Side-chain replacements in a nanobody modelled against UPF0235 protein FRD01_16450

The target is the UPF0235 protein FRD01_16450 from Microvenator marinus. The site spans a charged helix, β-strands and adjoining loops. All structures and outcomes here are computed; none is measured.

Target sequence: MSVFEAKDGGTLIRVYAAPRASKEAVIGEFDGMLKVAVKAPPVDGAANKAFEKFLGKKLGSPVTLVSGASGRRKVFWVEMDPEDVAARLA

Starting nanobody (VHH): EVQLVESGGGLVQTGGSLRLSCTASGSISDFSYMGWYRQVPGTQYELVAGIFSRGNKYYEDSVKGRFTISRDNAKNTLYLQMNSLKPEDTGMYYCAGDEFDDLEKSWGQGTQVTVSS

Backbone model:
């Protein structure tokens, strides 16, 4: 499966979540997912919001959780073409 | 703080229709994103449909072609037209949105949709 997939005029971003990190960063690709670290603890609302904020900042466009609210395998969506997303998250 | 209030849920038979409404206490033009989430019993909440600042609309694959998201800025209301309802669409439906200048997502309290076979 692709880390970035075109969907409805935007892009699905498949994320492997690394909460409670010392530093917020895109770490790399893991198992068809983008491994992303945030500082927030792995409490549902806090971590999910932190991922949305971190990714939204890097992309310059709002990012919202699509699925995986309670798990490490999360899917987000952004109103941006996949090649632009990939370029900004590289 | 903008408040979101959902309405329009209820009990409906398979094949039926419902229209959900989400009315904001402030202007919905201040939202960079608004969407409908649902939580089916025993599962996590998931995005059903969303409408974004550039006008793009997201739909979960299982509802595409059956559900239509729309908004009326003059009435400060987000809508979800749900047609050809199936039992698997049963769940609590929440309206949510992100404001351009606010880092917190605003959530409604939910409206129940129950689809009987």
């Amino acid at each position: 499966m692709s880390v970035f997939e075109a969907k409805d005029g935007g892009t699905l971003i498949r994320v492997y979540a690394a909460p409670r990190a010392s530093k917020e960063a895109v770490i790399g690709e893991f198992d068809g997912m983008l491994k992303v670290a945030v500082k927030a603890p792995p409490v549902d609302g806090a971590a999910n919001k932190a991922f949305e904020k971190f990714l939204g900042k890097k992309l310059g466009s709002p990012v919202t959780l699509v699925s995986g609210a309670s798990g490490r395998r999360k899917v987000f969506w952004v109103e941006m073409d996949p090649e632009d997303v990939a370029a900004r998250l590289a | 703080e903008v408040q979101l209030v959902e309405s329009g849920g209820g009990l409906v038979q398979t094949g039926g229709s419902l229209r959900l409404s989400c009315t904001a206490s402030g202007s919905i033009s201040d939202f960079s994103y608004m969407g409908w989430y649902r939580q089916v019993p025993g599962t996590q909440y998931e995005l059903v449909a969303g409408i974004f600042s550039r006008g793009n609309k997201y739909y979960e694959d299982s509802v595409k072609g059956r559900f239509t998201i729309s908004r009326d800025n003059a009435k400060n209301t987000l809508y979800l037209q749900m047609n050809s309802l199936k039992p698997e669409d049963t769940g609590m439906y929440y309206c949510a949105g992100d404001e351009f200048d606010d880092l917190e997502k605003s959530w409604g309290q939910g409206t129940q949709v129950t689809v009987s076979s």

Numbering is sequential along each chain, not by an antibody scheme, and every replacement is in the binder. The starting design, which is the first running best, lays CDR2 against target Trp77 and Glu79, CDR1 against Pro62 and Thr64, and CDR3 against Lys49 and Glu52.

1. With Arg54→Ser and Tyr59→Glu in CDR2 and Lys105→Asn in CDR3, the design scores far below the running best. Arg54 contacts target Glu79, the Tyr59 backbone bonds to target Lys7 and Asp8, and Lys105 pairs with target Glu52. No reliable pose emerges, perhaps because two positive charges facing acidic residues are removed.

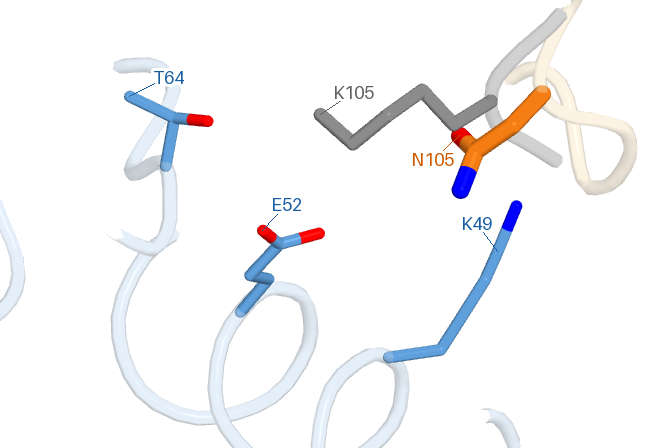
Lys105→Asn overlaid on the earlier pose near target Lys49, Glu52 and Thr64, with the old side chain gray, the new orange and target residues blue. Only one of the repeated predictions is pictured each time, with dashes for its possible hydrogen bonds; only those that persist from model to model count as bonds in the text.

2. Tyr58→Asn and Tyr59→Ser, both in CDR2, are predicted to be very harmful. Tyr58 rests on target Lys7, Val66 and Trp77, a patch that the small, polar asparagine probably covers poorly. The variant's placement is uncertain.

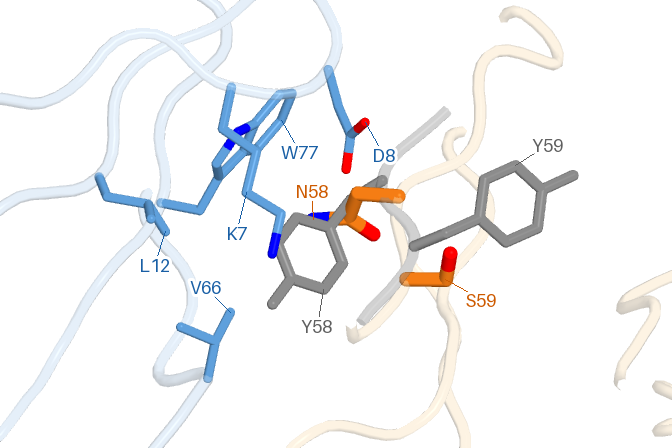
Tyr58→Asn and Tyr59→Ser near target Lys7, Asp8, Val66 and Trp77.

3. Combining Asn56→Tyr in CDR2 with Leu103→Tyr and Lys105→Glu in CDR3 is far inferior by the score. Asn56 hydrogen-bonds to target Gly9 and Glu79, and the Leu103 backbone to target Lys49. No dependable pose results; the charge reversal opposite target Glu52 is a plausible cause.

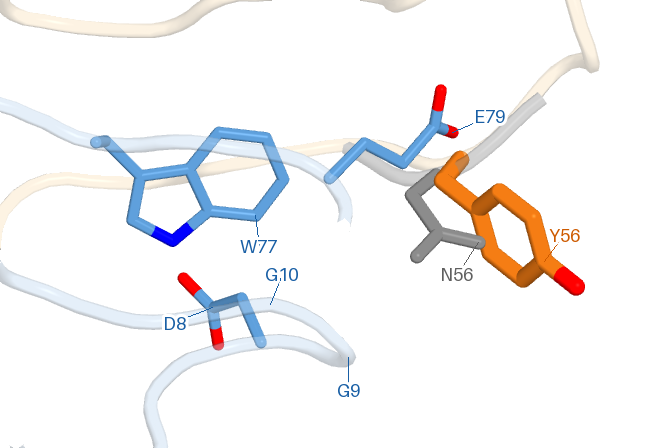
Asn56→Tyr overlaid on the earlier pose near target Gly9, Trp77 and Glu79.

4. The CDR2 pair Phe52→Asp and Gly55→Met scores far below the running best. Phe52 lies against target Thr64, Trp77 and Glu79, while Gly55 only grazes Glu79. The complex is not reliably modelled, but aspartate would trade aromatic packing for a like charge beside that glutamate.

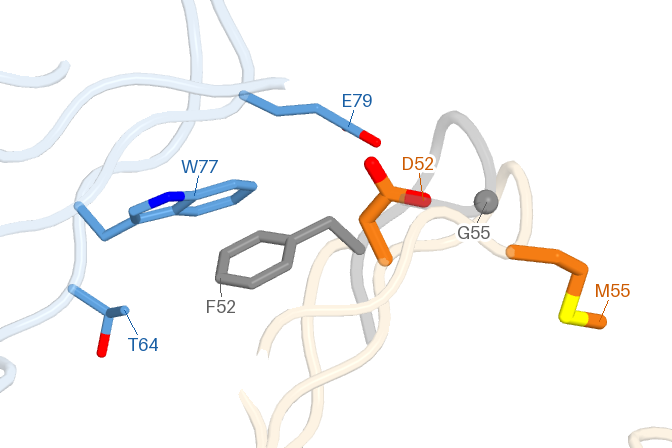
Phe52→Asp and Gly55→Met overlaid on the earlier pose near target Thr64, Trp77 and Glu79.

5. Ser32→Tyr in CDR1 with Arg54→Ile is predicted to be very harmful. Tyrosine may crowd target Pro62, which Ser32 touches, and isoleucine offers target Glu79 no complementary charge. Without a trustworthy pose, both explanations are tentative.

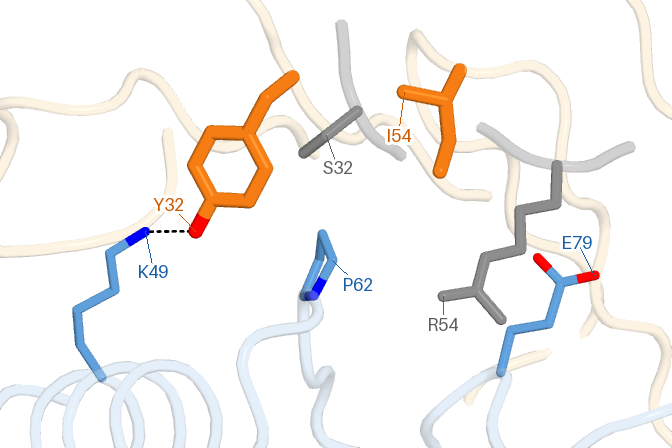
Ser32→Tyr and Arg54→Ile near target Pro62 and Glu79.

6. The design carrying Tyr58→Leu and Tyr59→Leu is far inferior by the score. Its pose is uncertain. Leucine is hydrophobic but lacks the flat ring that Tyr58 presents to target Val66 and Trp77, so shape may matter here.

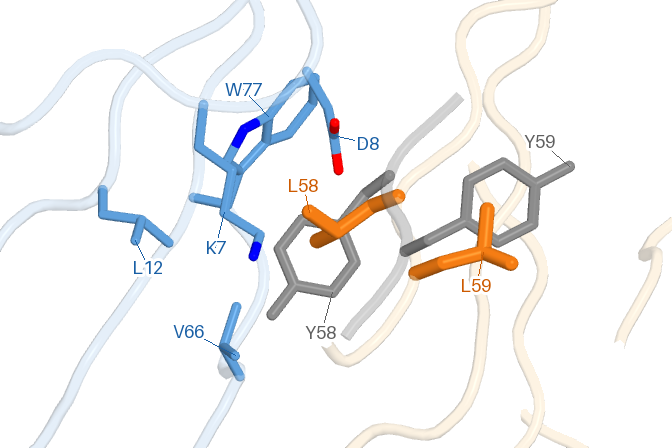
Tyr58→Leu and Tyr59→Leu near target Lys7, Val66 and Trp77.

7. Tyr33→Ser in CDR1, together with Lys105→Ile, scores far below the running best. Both original residues meet target Thr64, by packing and a hydrogen bond respectively. Serine covers less surface and isoleucine cannot pair with target Glu52, which may explain why no convincing pose appears.

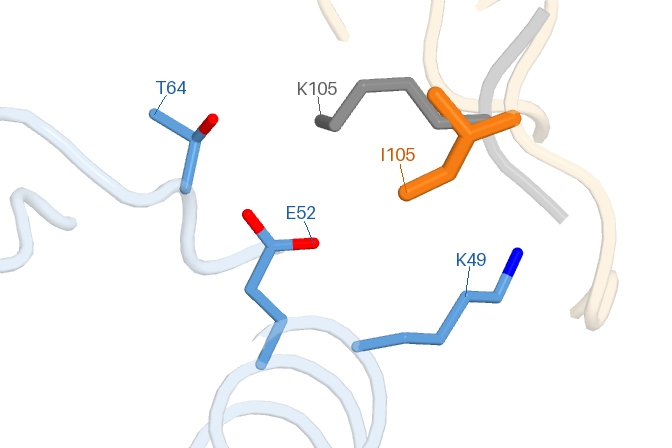
Lys105→Ile overlaid on the earlier pose near target Glu52 and Thr64.

8. Gly55→Pro, Tyr58→Pro and Tyr59→Ile together are predicted to be very harmful. No placement is dependable. The ring against target Trp77 is gone, and two prolines could distort the CDR2 backbone that bonds to target Lys7, Asp8 and Gly9.

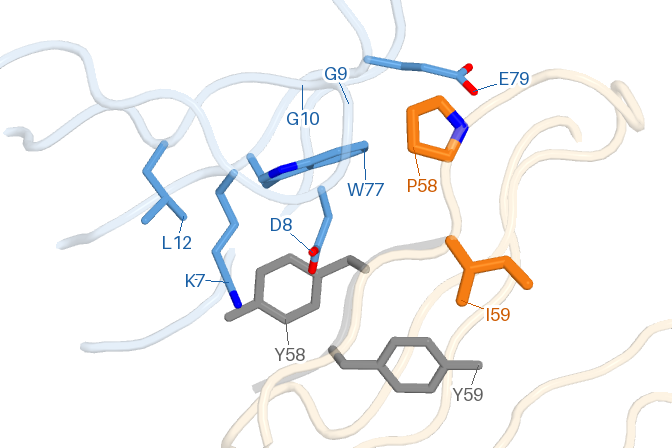
Tyr58→Pro and Tyr59→Ile overlaid on the earlier pose near target Lys7, Asp8 and Trp77.

9. With Ser32→Asn, Tyr33→Leu and Leu103→Phe, the design is inferior by the score. The original residues contact target Pro62, Thr64 and Lys49, respectively. Because the new pose is unreliable, contacts cannot explain the decline, and the starting design remains the running best.

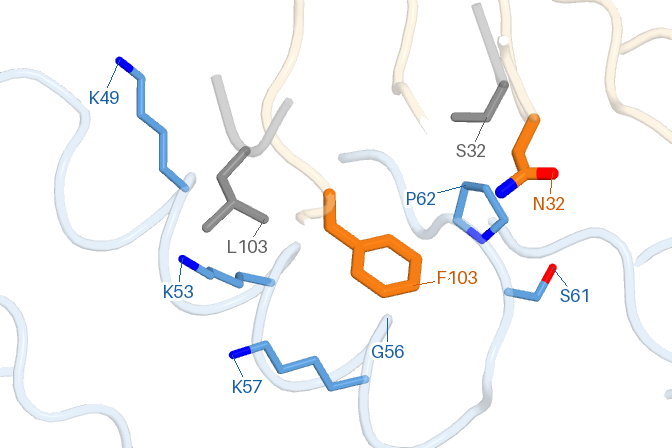
Leu103→Phe and Ser32→Asn near target Lys49, Lys53 and Pro62.

10. Asp98→Asn and Leu103→Tyr, both in CDR3, score far above the running best and are carried forward. Asp98 sits close to the like-charged target Glu52, whereas neutral Asn98 packs against target Pro62. Where Leu103 offers a backbone bond to target Lys49, Tyr103 spreads across Lys53, Gly56, Lys57, Gly60 and Ser61. Glycines and lysine stems make a natural bed for a flat ring. Binder Tyr33 and Phe52 also reach Pro62, although binder Leu47 loses its backbone bond to target Val66. Relieved repulsion and broader packing may both contribute; neither replacement is tested alone, and Tyr103 does not rescue design 3.

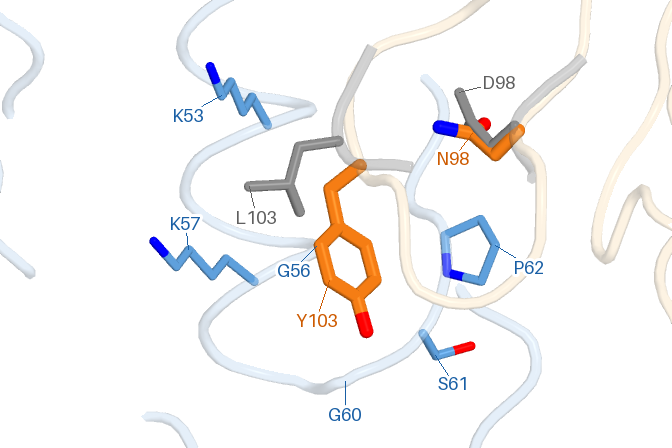
Leu103→Tyr and Asp98→Asn, with the old binder overlaid on the new pose, near target Lys53, Gly56, Lys57 and Pro62.

11. Ser53→Met and Arg54→Trp in CDR2, with Tyr103→Ile, are far inferior by the score. Met53 gains a backbone bond to target Glu79, but Trp54 lacks the salt bridge that Arg54 makes there in the running best. Ile103 merely brushes target Lys53, giving up the tyrosine's broad footprint. Either loss could matter.

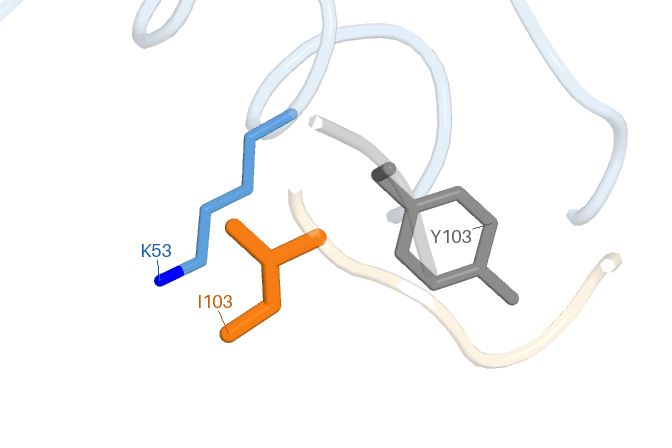
Tyr103→Ile near target Lys53, with the old binder overlaid on the new pose.

12. Tyr33→Ile with Ser53→Val is predicted to be harmful. Ile33 keeps contact with target Pro62 but no longer reaches Thr64, and binder Phe52 slips off Pro62. A new backbone bond from Val53 to target Glu79 apparently does not compensate for the thinner packing.

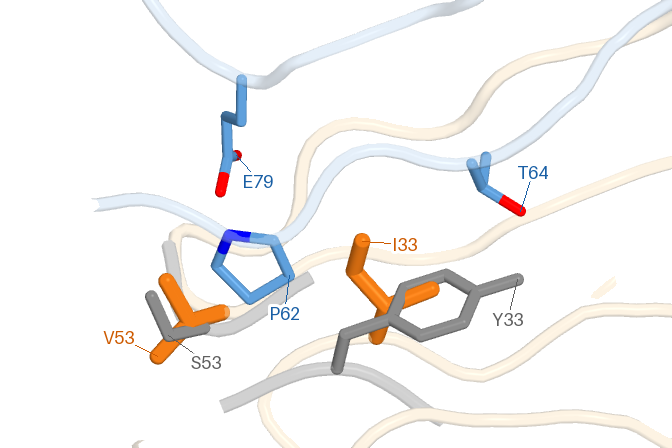
Tyr33→Ile and Ser53→Val near target Pro62, Thr64 and Glu79.

13. Tyr58→Phe, combined with Glu104→Asp and Lys105→Pro in CDR3, scores far below the running best, and its pose is uncertain. Phenylalanine retains a ring for target Leu12, Val66 and Trp77, so suspicion falls more on CDR3. Shortening Glu104 may weaken its salt bridge to target Lys53, and proline cannot pair with target Glu52.

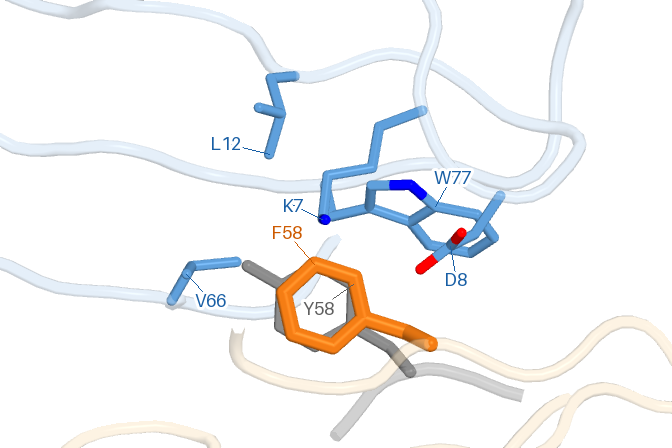
Tyr58→Phe near target Leu12, Val66 and Trp77.

14. The design with Gly55→Asp, Asn98→Leu and Tyr103→His is far inferior by the score. Asp55, like the glycine, hardly meets target Glu79, and Leu98 only skims target Pro62. The smaller His103 keeps target Lys53 and Lys57 but leaves Gly56, Gly60 and Ser61. Binder Glu104 also loses its salt bridge, suggesting a looser fit along the helix.

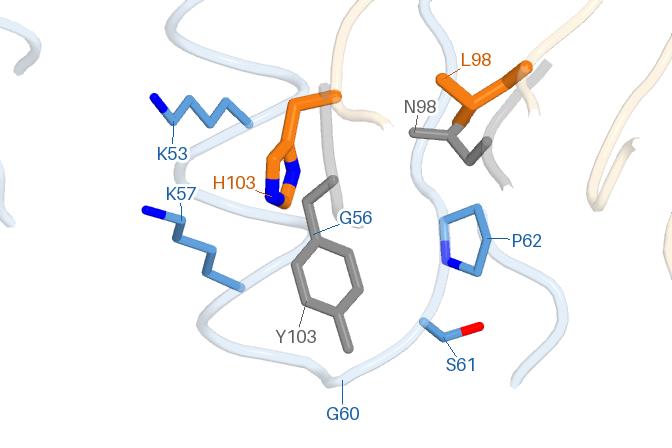
Tyr103→His and Asn98→Leu near target Lys53, Lys57 and Pro62.

15. Ser32→Glu, Tyr58→His and the CDR3 replacement Phe100→Tyr are predicted to be helpful, and all are carried forward. Glu32 packs against target Pro62, which serine scarcely reaches in the running best. His58 keeps a ring on target Val66 and Trp77, exchanges Leu12 for Lys7 and hydrogen-bonds to Asp8. A polar ring plausibly suits this border between hydrophobic and charged surface. Position 100 makes no stable contact before or after, and credit cannot be divided among the replacements.

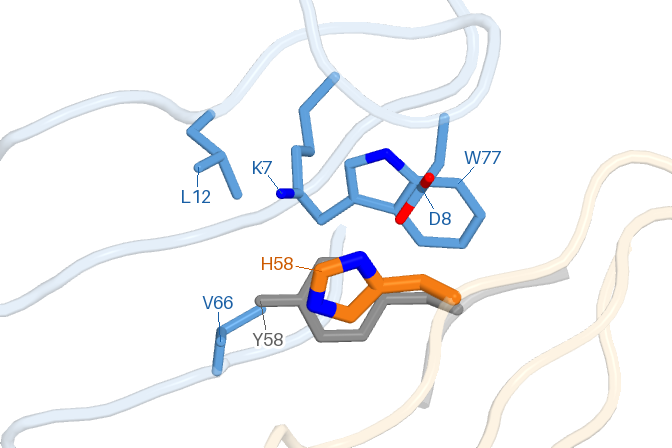
Tyr58→His near target Lys7, Asp8, Val66 and Trp77.

16. Tyr33→Gly, Gly50→Glu in CDR2 and Lys105→Glu score far below the running best. No reliable pose is found. Glycine would uncover target Pro62 and Thr64, Glu50 may crowd target Trp77, and Glu105 would be expected to repel target Glu52 where lysine forms a salt bridge.

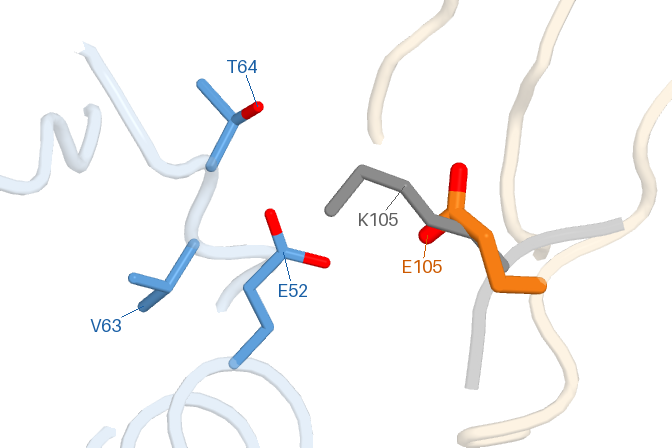
Lys105→Glu overlaid on the earlier pose near target Glu52, Val63 and Thr64.

17. Tyr103→Ile with Glu104→Asn is predicted to be very harmful. The replacements remove the ring lying across target Gly56, Lys57, Gly60, Ser61 and Pro62, and the charge paired with target Lys53. Both losses probably count, although the new pose is uncertain.

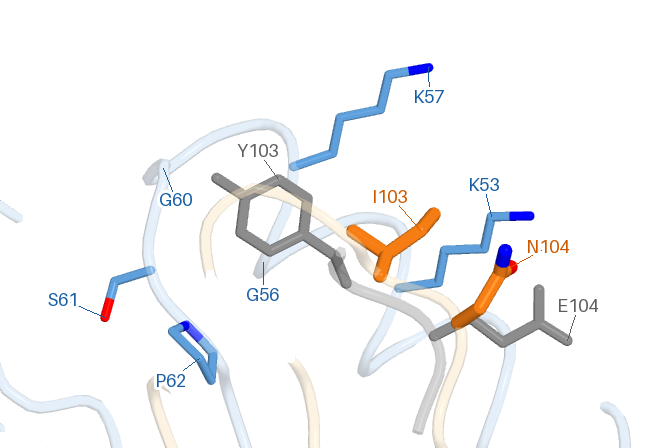
Tyr103→Ile and Glu104→Asn overlaid on the earlier pose near target Lys53, Gly56, Lys57 and Pro62.

Design 15 is the overall best. It carries Ser32→Glu, Tyr58→His, Asp98→Asn, Phe100→Tyr and Leu103→Tyr, scores far above the start, and has a confidently predicted interface.

Final nanobody: EVQLVESGGGLVQTGGSLRLSCTASGSISDFEYMGWYRQVPGTQYELVAGIFSRGNKHYEDSVKGRFTISRDNAKNTLYLQMNSLKPEDTGMYYCAGNEYDDYEKSWGQGTQVTVSS

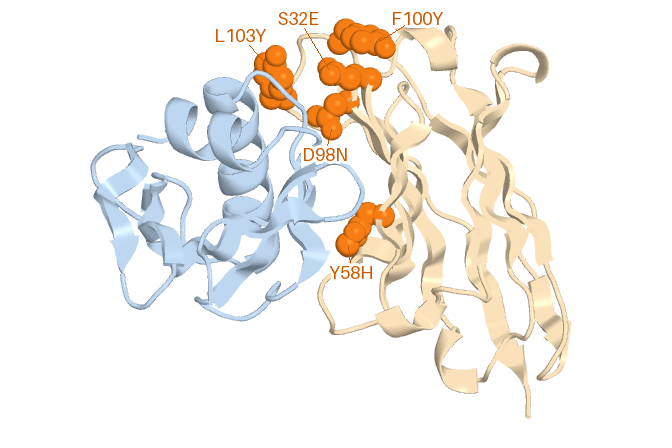
The final complex, with the target pale blue, the binder pale orange and side chains differing from the start as orange spheres.

Since replacements are always tested in combination, preferences at individual positions are inferences. The predictions favor tyrosine at binder position 103, across the target's helix end and adjoining loop, and neutral asparagine at 98. They also favor rings elsewhere: Tyr33 on target Pro62 and Thr64, Phe52 on target Pro62 and Trp77, and histidine at 58, reaching target Trp77 and Asp8. Charges are best matched, with binder Glu104 facing target Lys53, Lys105 facing target Glu52, and Arg54 beside target Glu79. The predictions discourage exchanging these rings for small or aliphatic side chains, placing acids near target Glu52 or Glu79, and removing Lys105, whose loss always accompanies a large decline.